Cysteine is the signature residue of this site. The target, a four-helix bundle copper-binding protein from Pseudomonadota, presents cysteines among alanines, leucines and methionines on a largely nonpolar helical surface. The binder was a 67-residue minibinder with three helices.

Target sequence (possibly one domain of the protein): MHCLEKGGPHAEPDHIRLLLDCAEICQTSANFMLRGSDLYTLTCEVCAETCEQCGDSCEQFENDPHMQACAQTCRSCADACQAIAEEAGVE

Starting binder sequence: NKLLAHVLIAQFHVQVLIKRIMREKGDKEAEKIRKKAEKKAKELEKFLEELDDEEFKKQFEEIKKMQ

The predicted pose of the binder on its target:
Amino acid sequence: MHCLEKGGPHAEPDHIRLLLDCAEICQTSANFMLRGSDLYTLTCEVCAETCEQCGDSCEQFENDPHMQACAQTCRSCADACQAIAEEAGVE
Amino acid sequence: NKLLAHVLIAQFHVQVLIKRIMREKGDKEAEKIRKKAEKKAKELEKFLEELDDEEFKKQFEEIKKMQ
Repeated sequence: MHCLEKGGPHAEPDHIRLLLDCAEICQTSANFMLRGSDLYTLTCEVCAETCEQCGDSCEQFENDPHMQACAQTCRSCADACQAIAEEAGVE
Repeated sequence: NKLLAHVLIAQFHVQVLIKRIMREKGDKEAEKIRKKAEKKAKELEKFLEELDDEEFKKQFEEIKKMQ
């Protein structure tokens, strides 16, 4: 079981995919904000969800302090993005 | 802008983890990721200095130690 979970294509690729998605949507949201694009409030809704899932995924690595620290960063980002999406009425 | 700081710090932190995972796998693309991350880190550092928020600066410095 451990070998399948660590080296299994579904478990580790799903985590790596979430990390890549999180980095991409965070960068996209930043780019929109820097350009003055009002569409950033829509990307923030996706960013909040992605960061939340990424944080959940990082927390599964209970004995990895780097993963745990990243989970906290992701949750703080998700909260900030969610607040902006709610203010804009994107929901 | 605190939202911008949050998203840029999260992006940086996630990239640090991606780099570590790729290095552990012996992926030779890790050097390209390292160089890209260094450029973004310098840009983020400049932004955080202008924002002058001690909490974000502290968080950024802690993430740098994990590299």

All structures and binding effects described here were computed, and none was measured.

The binder's first helix made most of the starting contacts, running from Leu3, beside target Met33 and Ile84, to Lys25, which formed a salt bridge with target Glu12. Each trial applied a few substitutions to the binder and compared the variant with the reference, the best design up to that point.

## Trial 1: positions 13, 14 and 20

The first variant combined p.His13Lys, p.Val14Thr and p.Arg20Lys. Binder His13 had packed against target Ala69, Cys70 and Thr73 and hydrogen-bonded to Thr73. Val14 had touched target Leu19 and Cys22, and Arg20 target His66.

The variant was a far poorer predicted binder, with no reliable placement on the target. A flexible, charged lysine may have been a poor stand-in for a histidine ring that both packed and hydrogen-bonded, though the three effects could not be separated.

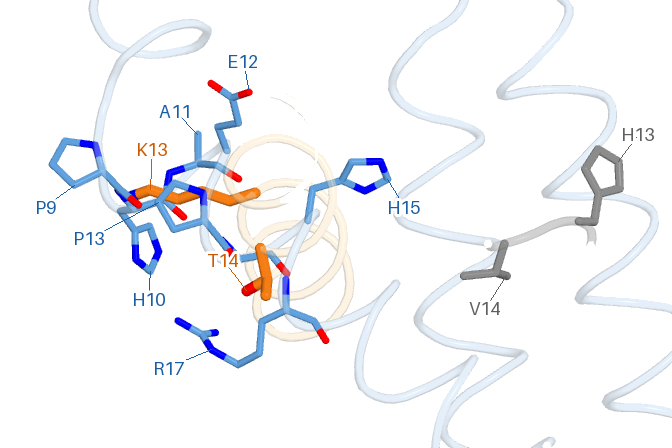
The p.Val14Thr and p.His13Lys variant laid onto the earlier design's pose near target Pro9 to His15 and Arg17, with old side chains gray, new ones orange and target residues blue. In every panel, a dashed line is a polar contact in that particular model; a bond that most other predictions lack is treated as absent in the text.

## Trial 2: positions 7 and 17

Next came p.Val7Leu and p.Leu17Phe. Binder Val7 had nestled among target Cys26, Ala30, Met33 and Cys77, while Leu17 had met target Leu19, Met67 and Cys70.

The modelled interaction got weaker. Leu7 reached target Ser29 but left Met33 and Cys77, and Phe17 traded target Leu19 for His66. Binder Arg20 and Ile21 also lost packing. Both replacements were hydrophobic, so shape was the likelier problem.

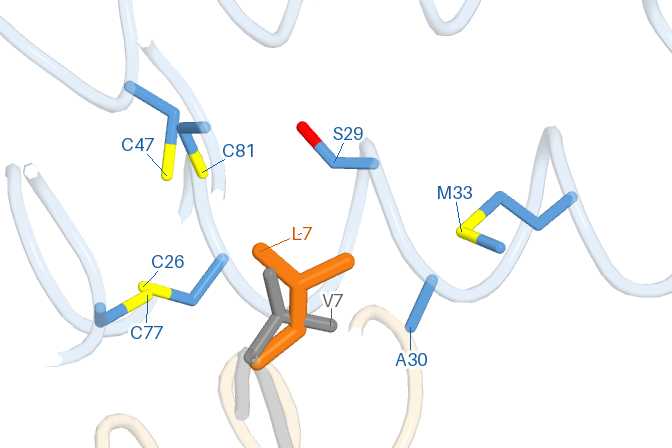
Close-up of p.Val7Leu with target Cys26, Ser29, Ala30, Met33 and Cys77.

## Trial 3: positions 9, 11 and 13

This trial introduced p.Ile9Met, p.Gln11Arg and p.His13Arg. Binder Ile9 had only grazed target Thr73, Gln11 had rested on target Ala23 and Cys26, and His13 had held its hydrogen bond to target Thr73.

The set was computed to be highly unfavorable, and the complex could not be modelled with confidence. Two long, charged arginines probably suited this mostly nonpolar surface badly, since burying a charge without a partner is costly.

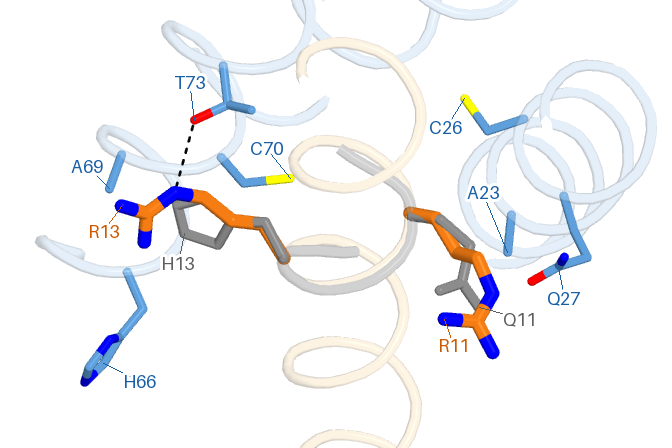
Close-up of p.His13Arg and p.Gln11Arg with target Ala23, Cys26, Gln27, Cys70 and Thr73.

## Trial 4: positions 6, 11 and 18

Here the substitutions were p.His6Tyr, p.Gln11Glu and p.Ile18Pro. Binder His6 had lain against target Ser76 and Ala80, Gln11 against target Ala23 and Cys26, and Ile18 against target Leu19 and Leu20.

This variant ranked far lower and yielded no trustworthy binding geometry. Proline lacks the backbone hydrogen that a helix needs, so it may have distorted the main binding helix. The new charge at position 11 and the larger ring at position 6 were also suspects.

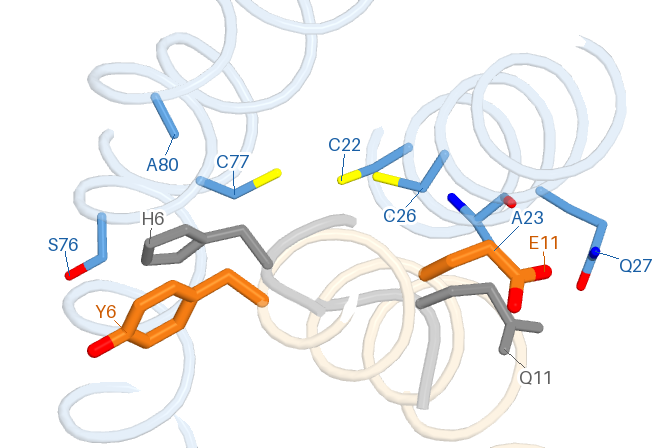
The p.Gln11Glu and p.His6Tyr variant laid onto the earlier design's pose, with target Ala23, Cys26, Gln27, Ser76 and Ala80.

## Trial 5: positions 4, 9 and 18

The next variant carried p.Leu4His, p.Ile9Asn and p.Ile18Ala. Binder Leu4 had covered target Ala30, Met33 and Leu34. Ile9 had brushed target Thr73, and Ile18 had met target Leu19 and Leu20.

The modelled interaction became much weaker, and the binder's position was uncertain. All three substitutions removed a sizeable aliphatic side chain, which plausibly left too little hydrophobic surface to hold the helix against the target.

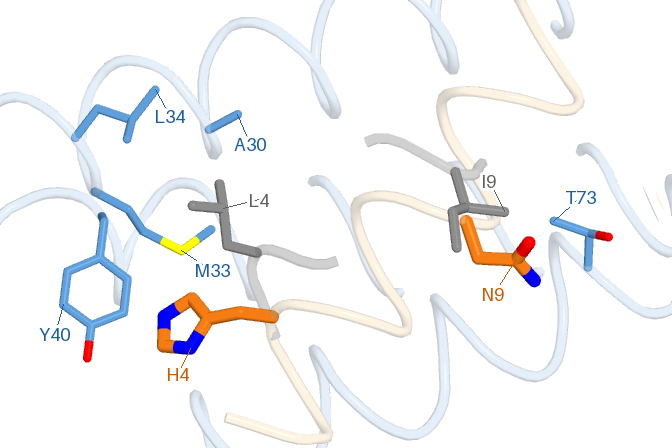
The p.Leu4His and p.Ile9Asn variant laid onto the earlier design's pose, with target Ala30, Met33, Leu34 and Thr73.

## Trial 6: positions 9, 14 and 22

This trial joined p.Ile9Leu, p.Val14Thr and p.Met22Trp. Binder Ile9 had sat at the fringe of target Thr73, Val14 had touched target Leu19 and Cys22, and Met22 had made no consistent contact.

The result was a better predicted binder, and it became the reference with all three substitutions. Trp22 packed against target Ile16, while Leu9 and Thr14 kept their predecessors' contacts. Elsewhere, binder Gln11 gained a hydrogen bond to target Gln27, and a few packing contacts came and went. The broad indole ring may have helped by extending the hydrophobic interface, but it was not tested alone. Threonine, close to valine in shape, was evidently tolerable at position 14, which shifted suspicion in trial 1 toward the lysines.

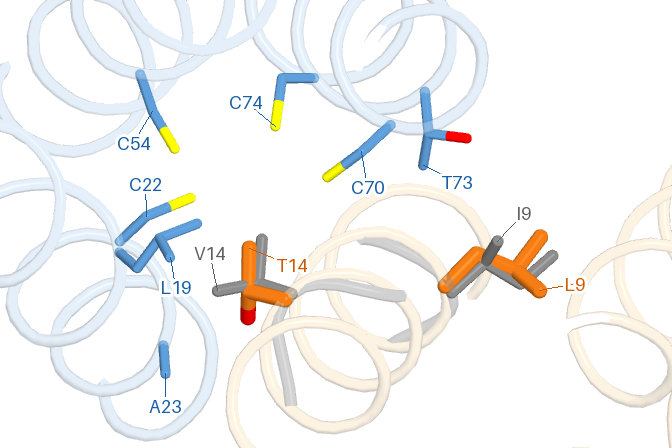
Close-up of p.Val14Thr and p.Ile9Leu with target Leu19, Cys22, Ala23 and Thr73.

## Trial 7: positions 7, 11 and 13

The substitutions were p.Val7Tyr, p.Gln11Asp and p.His13Tyr. Binder Val7 had occupied its pocket of target Cys26, Ala30, Met33 and Cys77. Gln11 had touched target Ala23 and hydrogen-bonded to Gln27, and His13 had bonded to target Thr73.

The design ranked much lower. Tyr7 reached further, to target Cys44, Cys47 and Cys81, but binder Leu3 lost target Tyr40 and Cys44. Asp11 scarcely met the target, and Tyr13 gave up target Thr73 for a hydrogen bond to the backbone of His66. The wider reach of Tyr7 apparently could not offset the disturbed polar contacts, and its bulk may itself have been a strain.

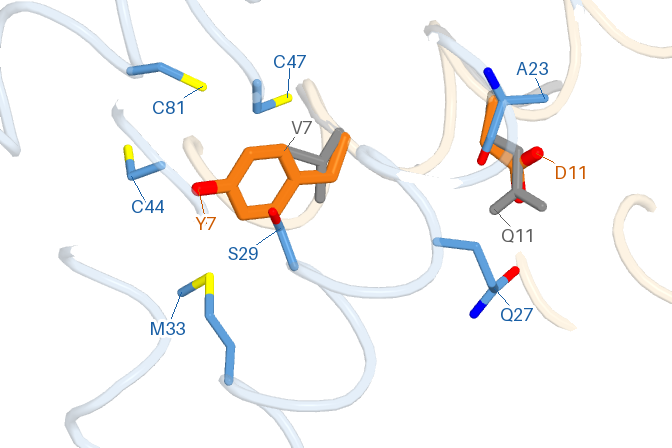
Close-up of p.Val7Tyr and p.Gln11Asp with target Ala23, Gln27, Met33, Cys44, Cys47 and Cys81.

## Trial 8: positions 10, 13 and 20

This variant brought together p.Ala10Tyr, p.His13Met and p.Arg20Tyr. Binder Ala10 had faced target Cys77, His13 target Ala69, Cys70 and Thr73, and Arg20 target His66.

These changes were computed to be very unfavorable, leaving no dependable model of the complex. A tyrosine may not have fitted where an alanine already touched the target, and methionine could not reproduce the histidine's hydrogen bond.

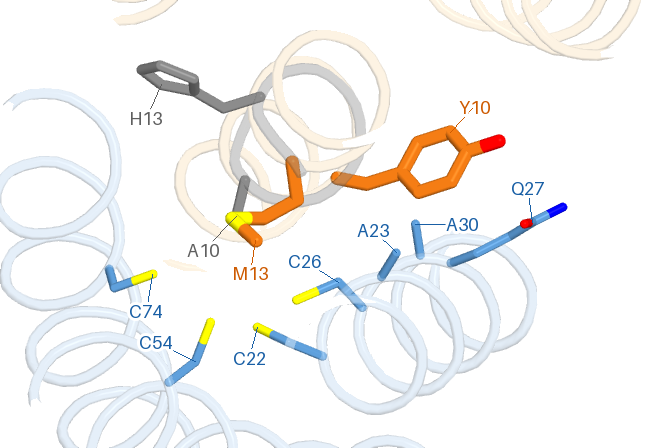
Close-up of p.His13Met and p.Ala10Tyr with target Cys22, Ala23, Cys26, Gln27 and Ala30.

## Trial 9: positions 7 and 66

The pair tested was p.Val7Thr and p.Met66Leu. Binder Val7 had packed on target Cys26, Ala30, Met33 and Cys77, and Met66, in the third helix, on target His66 and Ala69.

A far poorer predicted binder emerged. Thr7 lost target Ala30, Leu66 lost target Ala69, and the hydrogen bond from binder Gln11 to target Gln27 disappeared. These modest changes did not fully explain so large a drop. A hydroxyl in the nonpolar pocket may have been costly, even though the same exchange had been accepted at position 14.

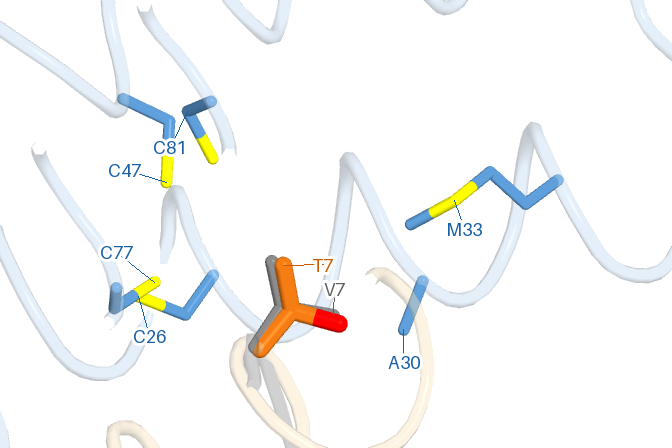
Close-up of p.Val7Thr with target Cys26, Ala30, Met33 and Cys77.

## Trial 10: positions 4, 15 and 59

Next were p.Leu4Gln, p.Gln15Tyr and p.Gln59Leu. Binder Leu4 had packed against target Ala30, Met33 and Leu34, whereas Gln15 and Gln59 had only skimmed target Ala23 and Thr73, respectively.

The variant ranked far below the reference and had no credible docked arrangement. Leu4 had the most contact to lose, so placing a polar amide on its hydrophobic patch was a plausible cause.

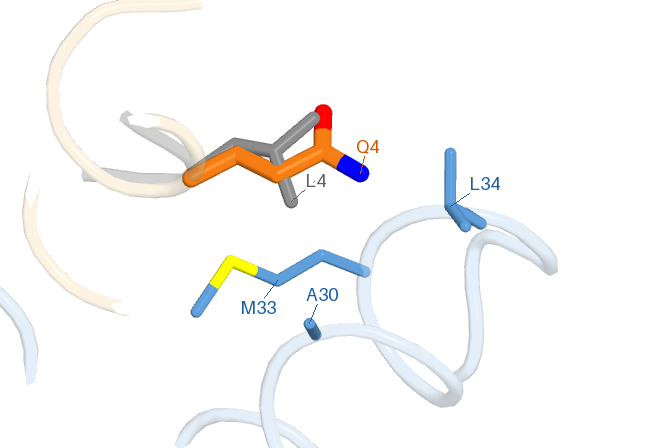
Close-up of p.Leu4Gln with target Ala30, Met33 and Leu34.

## Trial 11: positions 19 and 25

This trial paired p.Lys19Leu with p.Lys25Arg. Binder Lys19 had no lasting target contact. In the reference, Lys25 had packed on target Gly7 and hydrogen-bonded to its backbone.

The modelled interaction got stronger, and both substitutions were carried into a new reference. Leu19 still made no steady contact, and Arg25 only brushed target Ile16. Binder Leu8 regained target Ala30, while Gln11 regained target Cys26 but lost its hydrogen bond. The contacts did not explain the gain.

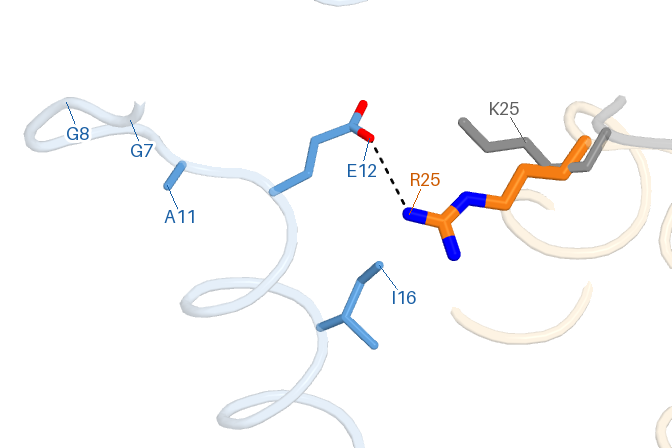
Close-up of p.Lys25Arg with target Gly7, Ala11, Glu12 and Ile16.

## Trial 12: positions 24, 54 and 66

The variant contained p.Glu24Lys, p.Glu54Pro and p.Met66Leu. Neither binder glutamate had touched the target consistently, and Met66 had lain on target His66 and Ala69.

It ranked about level with the reference, which was retained. Lys24 and Pro54 stayed clear of the target, and Leu66 kept only target His66. Binder Trp22 gained target Leu20, while Arg20 lost a salt bridge to target Asp64. Because Leu66 was tolerated here, Thr7 looked the likelier cause of the drop in trial 9.

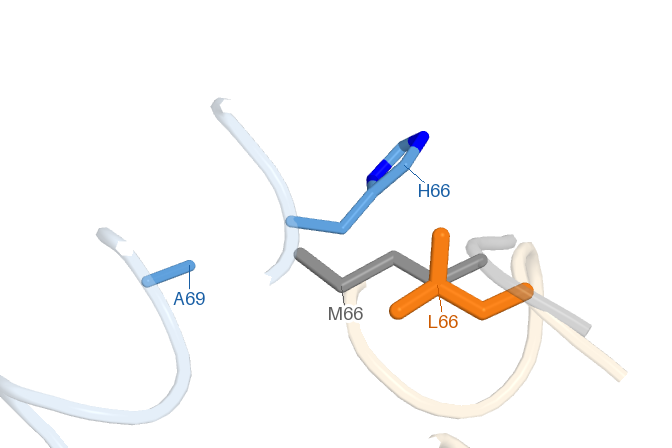
Close-up of p.Met66Leu with target His66 and Ala69.

## Trial 13: positions 4, 7 and 41

This set comprised p.Leu4Ile, p.Val7Thr and p.Ala41Gly. Binder Leu4 and Val7 had shared target Ala30 and Met33, with Leu4 also reaching Leu34 and Val7 reaching Cys26 and Cys77. Ala41, in the second helix, had no regular contact.

The combination was computed to be unfavorable. Ile4 lost target Ala30, and Thr7 lost both Ala30 and Met33. Thinner packing on this patch was a likely reason, and glycine may also have loosened the second helix.

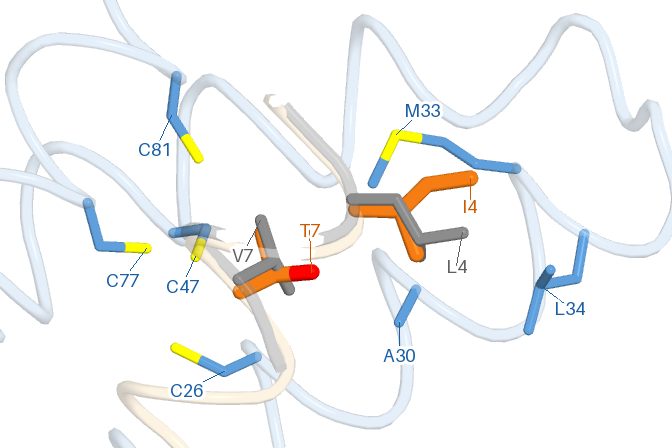
Close-up of p.Val7Thr and p.Leu4Ile with target Cys26, Ala30, Met33, Leu34 and Cys77.

## Trial 14: positions 14 and 25

Here p.Thr14Gln accompanied p.Arg25Met. Binder Thr14 had sat against target Leu19 and Cys22, and Arg25 had lightly touched target Ile16.

The modelled interaction weakened greatly. Gln14 added contacts with target Ala23 and Cys74, including a hydrogen bond to the Ala23 backbone, and Met25 packed on target Ala11. However, binder His6, Leu17 and Arg20 each lost an interaction. The longer glutamine may have crowded a space suited to valine or threonine, and the loss of positive charge near target Glu12 could also have mattered.

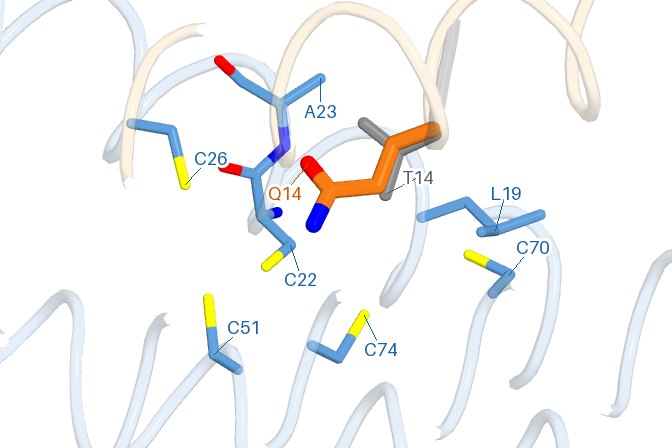
Close-up of p.Thr14Gln with target Leu19, Cys22, Ala23 and Cys74.

## Trial 15: positions 3 and 7

The two substitutions were p.Leu3Val and p.Val7Met. Binder Leu3 had contacted target Met33, Ala80, Cys81 and Ile84, one helical turn from Val7 and its pocket of target Cys26, Ala30, Met33 and Cys77.

Predicted binding was essentially unchanged, so the reference stayed. Val3 let go of target Cys81. Met7 picked it up, along with Ser29, and kept all of valine's partners except Cys26. Flexible, nonpolar methionine may have adapted where leucine and tyrosine had not, perhaps helped by its smaller neighbor.

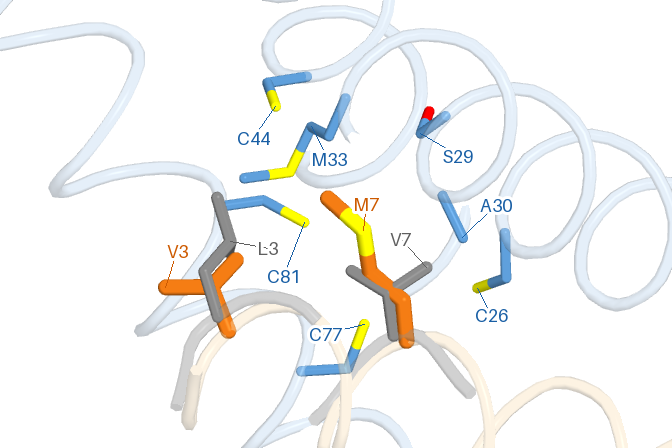
Close-up of p.Val7Met and p.Leu3Val with target Cys26, Ser29, Ala30, Met33, Cys77 and Cys81.

## Trial 16: positions 24, 40 and 66

This variant combined p.Glu24Lys, p.Lys40Ala and p.Met66Leu. Binder Glu24 had made no steady contact, Lys40 had hydrogen-bonded to target Gln27, and Met66 had touched target His66 and Ala69.

It ranked higher and became the reference, with all three substitutions kept. Lys24 and Ala40 made no steady contact, and Leu66 touched only target His66. Binder Gln15 gained target Ala23 and Trp22 gained target Leu20, while Gln11 and Leu17 lost some packing. Trial 12 had shared two of these substitutions without a gain, which pointed to Ala40, although Pro54 might have masked a benefit there. Alanine favors helices, and the exposed lysine hydrogen bond may have been worth little.

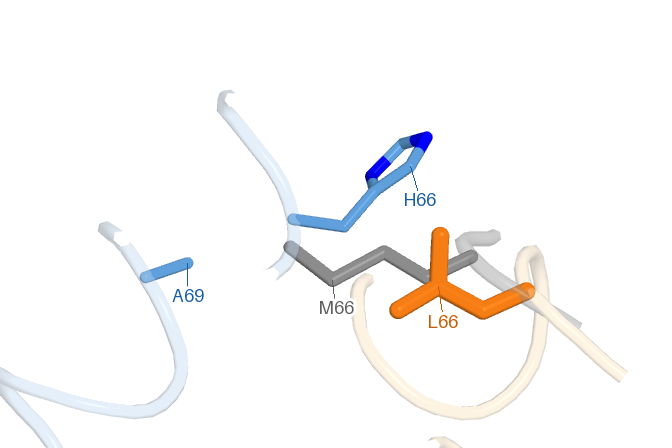
Close-up of p.Met66Leu beside target His66 and Ala69.

## Trial 17: positions 4, 15 and 59

The substitutions were p.Leu4Gln, p.Gln15Glu and p.Gln59Tyr. Binder Leu4 had covered target Ala30, Met33 and Leu34, Gln15 had touched target Ala23, and Gln59 had hydrogen-bonded to target Thr73.

This was a poorer predicted binder. Gln4 retained only target Met33, and Glu15 stayed on target Ala23. Tyr59 kept the bond to target Thr73 and added one to the backbone of Ala69. The added polar contact apparently did not make up for the lost hydrophobic cover at position 4.

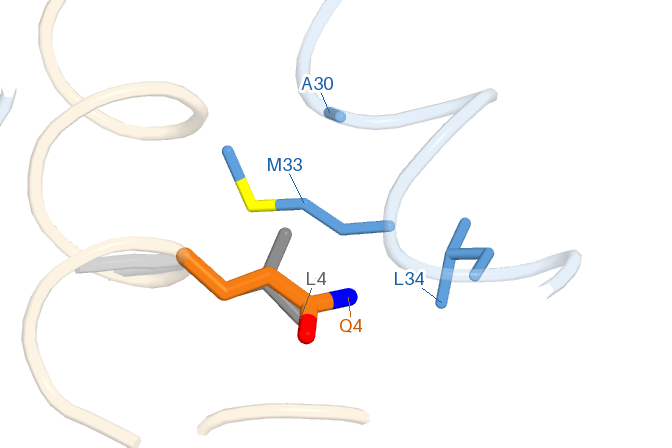
Close-up of p.Leu4Gln beside target Ala30, Met33 and Leu34.

## The resulting design and what the predictions favored

The best design was the one from trial 16, a far better predicted binder than the start, with a confidently modelled interface. It carried p.Ile9Leu, p.Val14Thr, p.Lys19Leu, p.Met22Trp, p.Glu24Lys, p.Lys25Arg, p.Lys40Ala and p.Met66Leu.

Final binder sequence: NKLLAHVLLAQFHTQVLILRIWRKRGDKEAEKIRKKAEKAAKELEKFLEELDDEEFKKQFEEIKKLQ

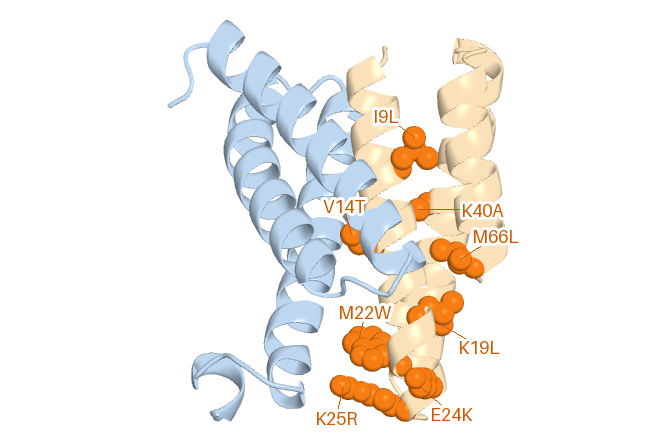
The whole final complex, with the target pale blue, the binder pale orange and side chains that differ from the start as orange spheres.

Substitutions always came in groups, so preferences at single positions remained inferences. The predictions favored a helix with a closely fitted, mostly nonpolar face. At one end, binder Leu3, Leu4 and Val7 covered the patch around target Ala30, Met33 and Cys77. Every variant that replaced Leu4 ranked lower, and position 7 did best with valine, or with methionine alongside Val3.

In the middle, the predictions favored a small Ala10, a neutral Gln11, a compact valine or threonine at position 14, and His13 hydrogen-bonded to target Thr73. Every variant lacking that histidine ranked far lower. At the far end, binder Leu17, Ile18, Ile21 and Trp22 covered target Ile16, Leu19, Leu20, Met67 and Cys70, and Arg25 formed a salt bridge with target Glu12 in the final model.

The predictions argued against charges at positions 11 and 13, polar side chains at 4 and 7, tyrosine at 7 and 10, and proline within the binding helix. They favored preserving this core while varying its edges, where most of the retained substitutions lay.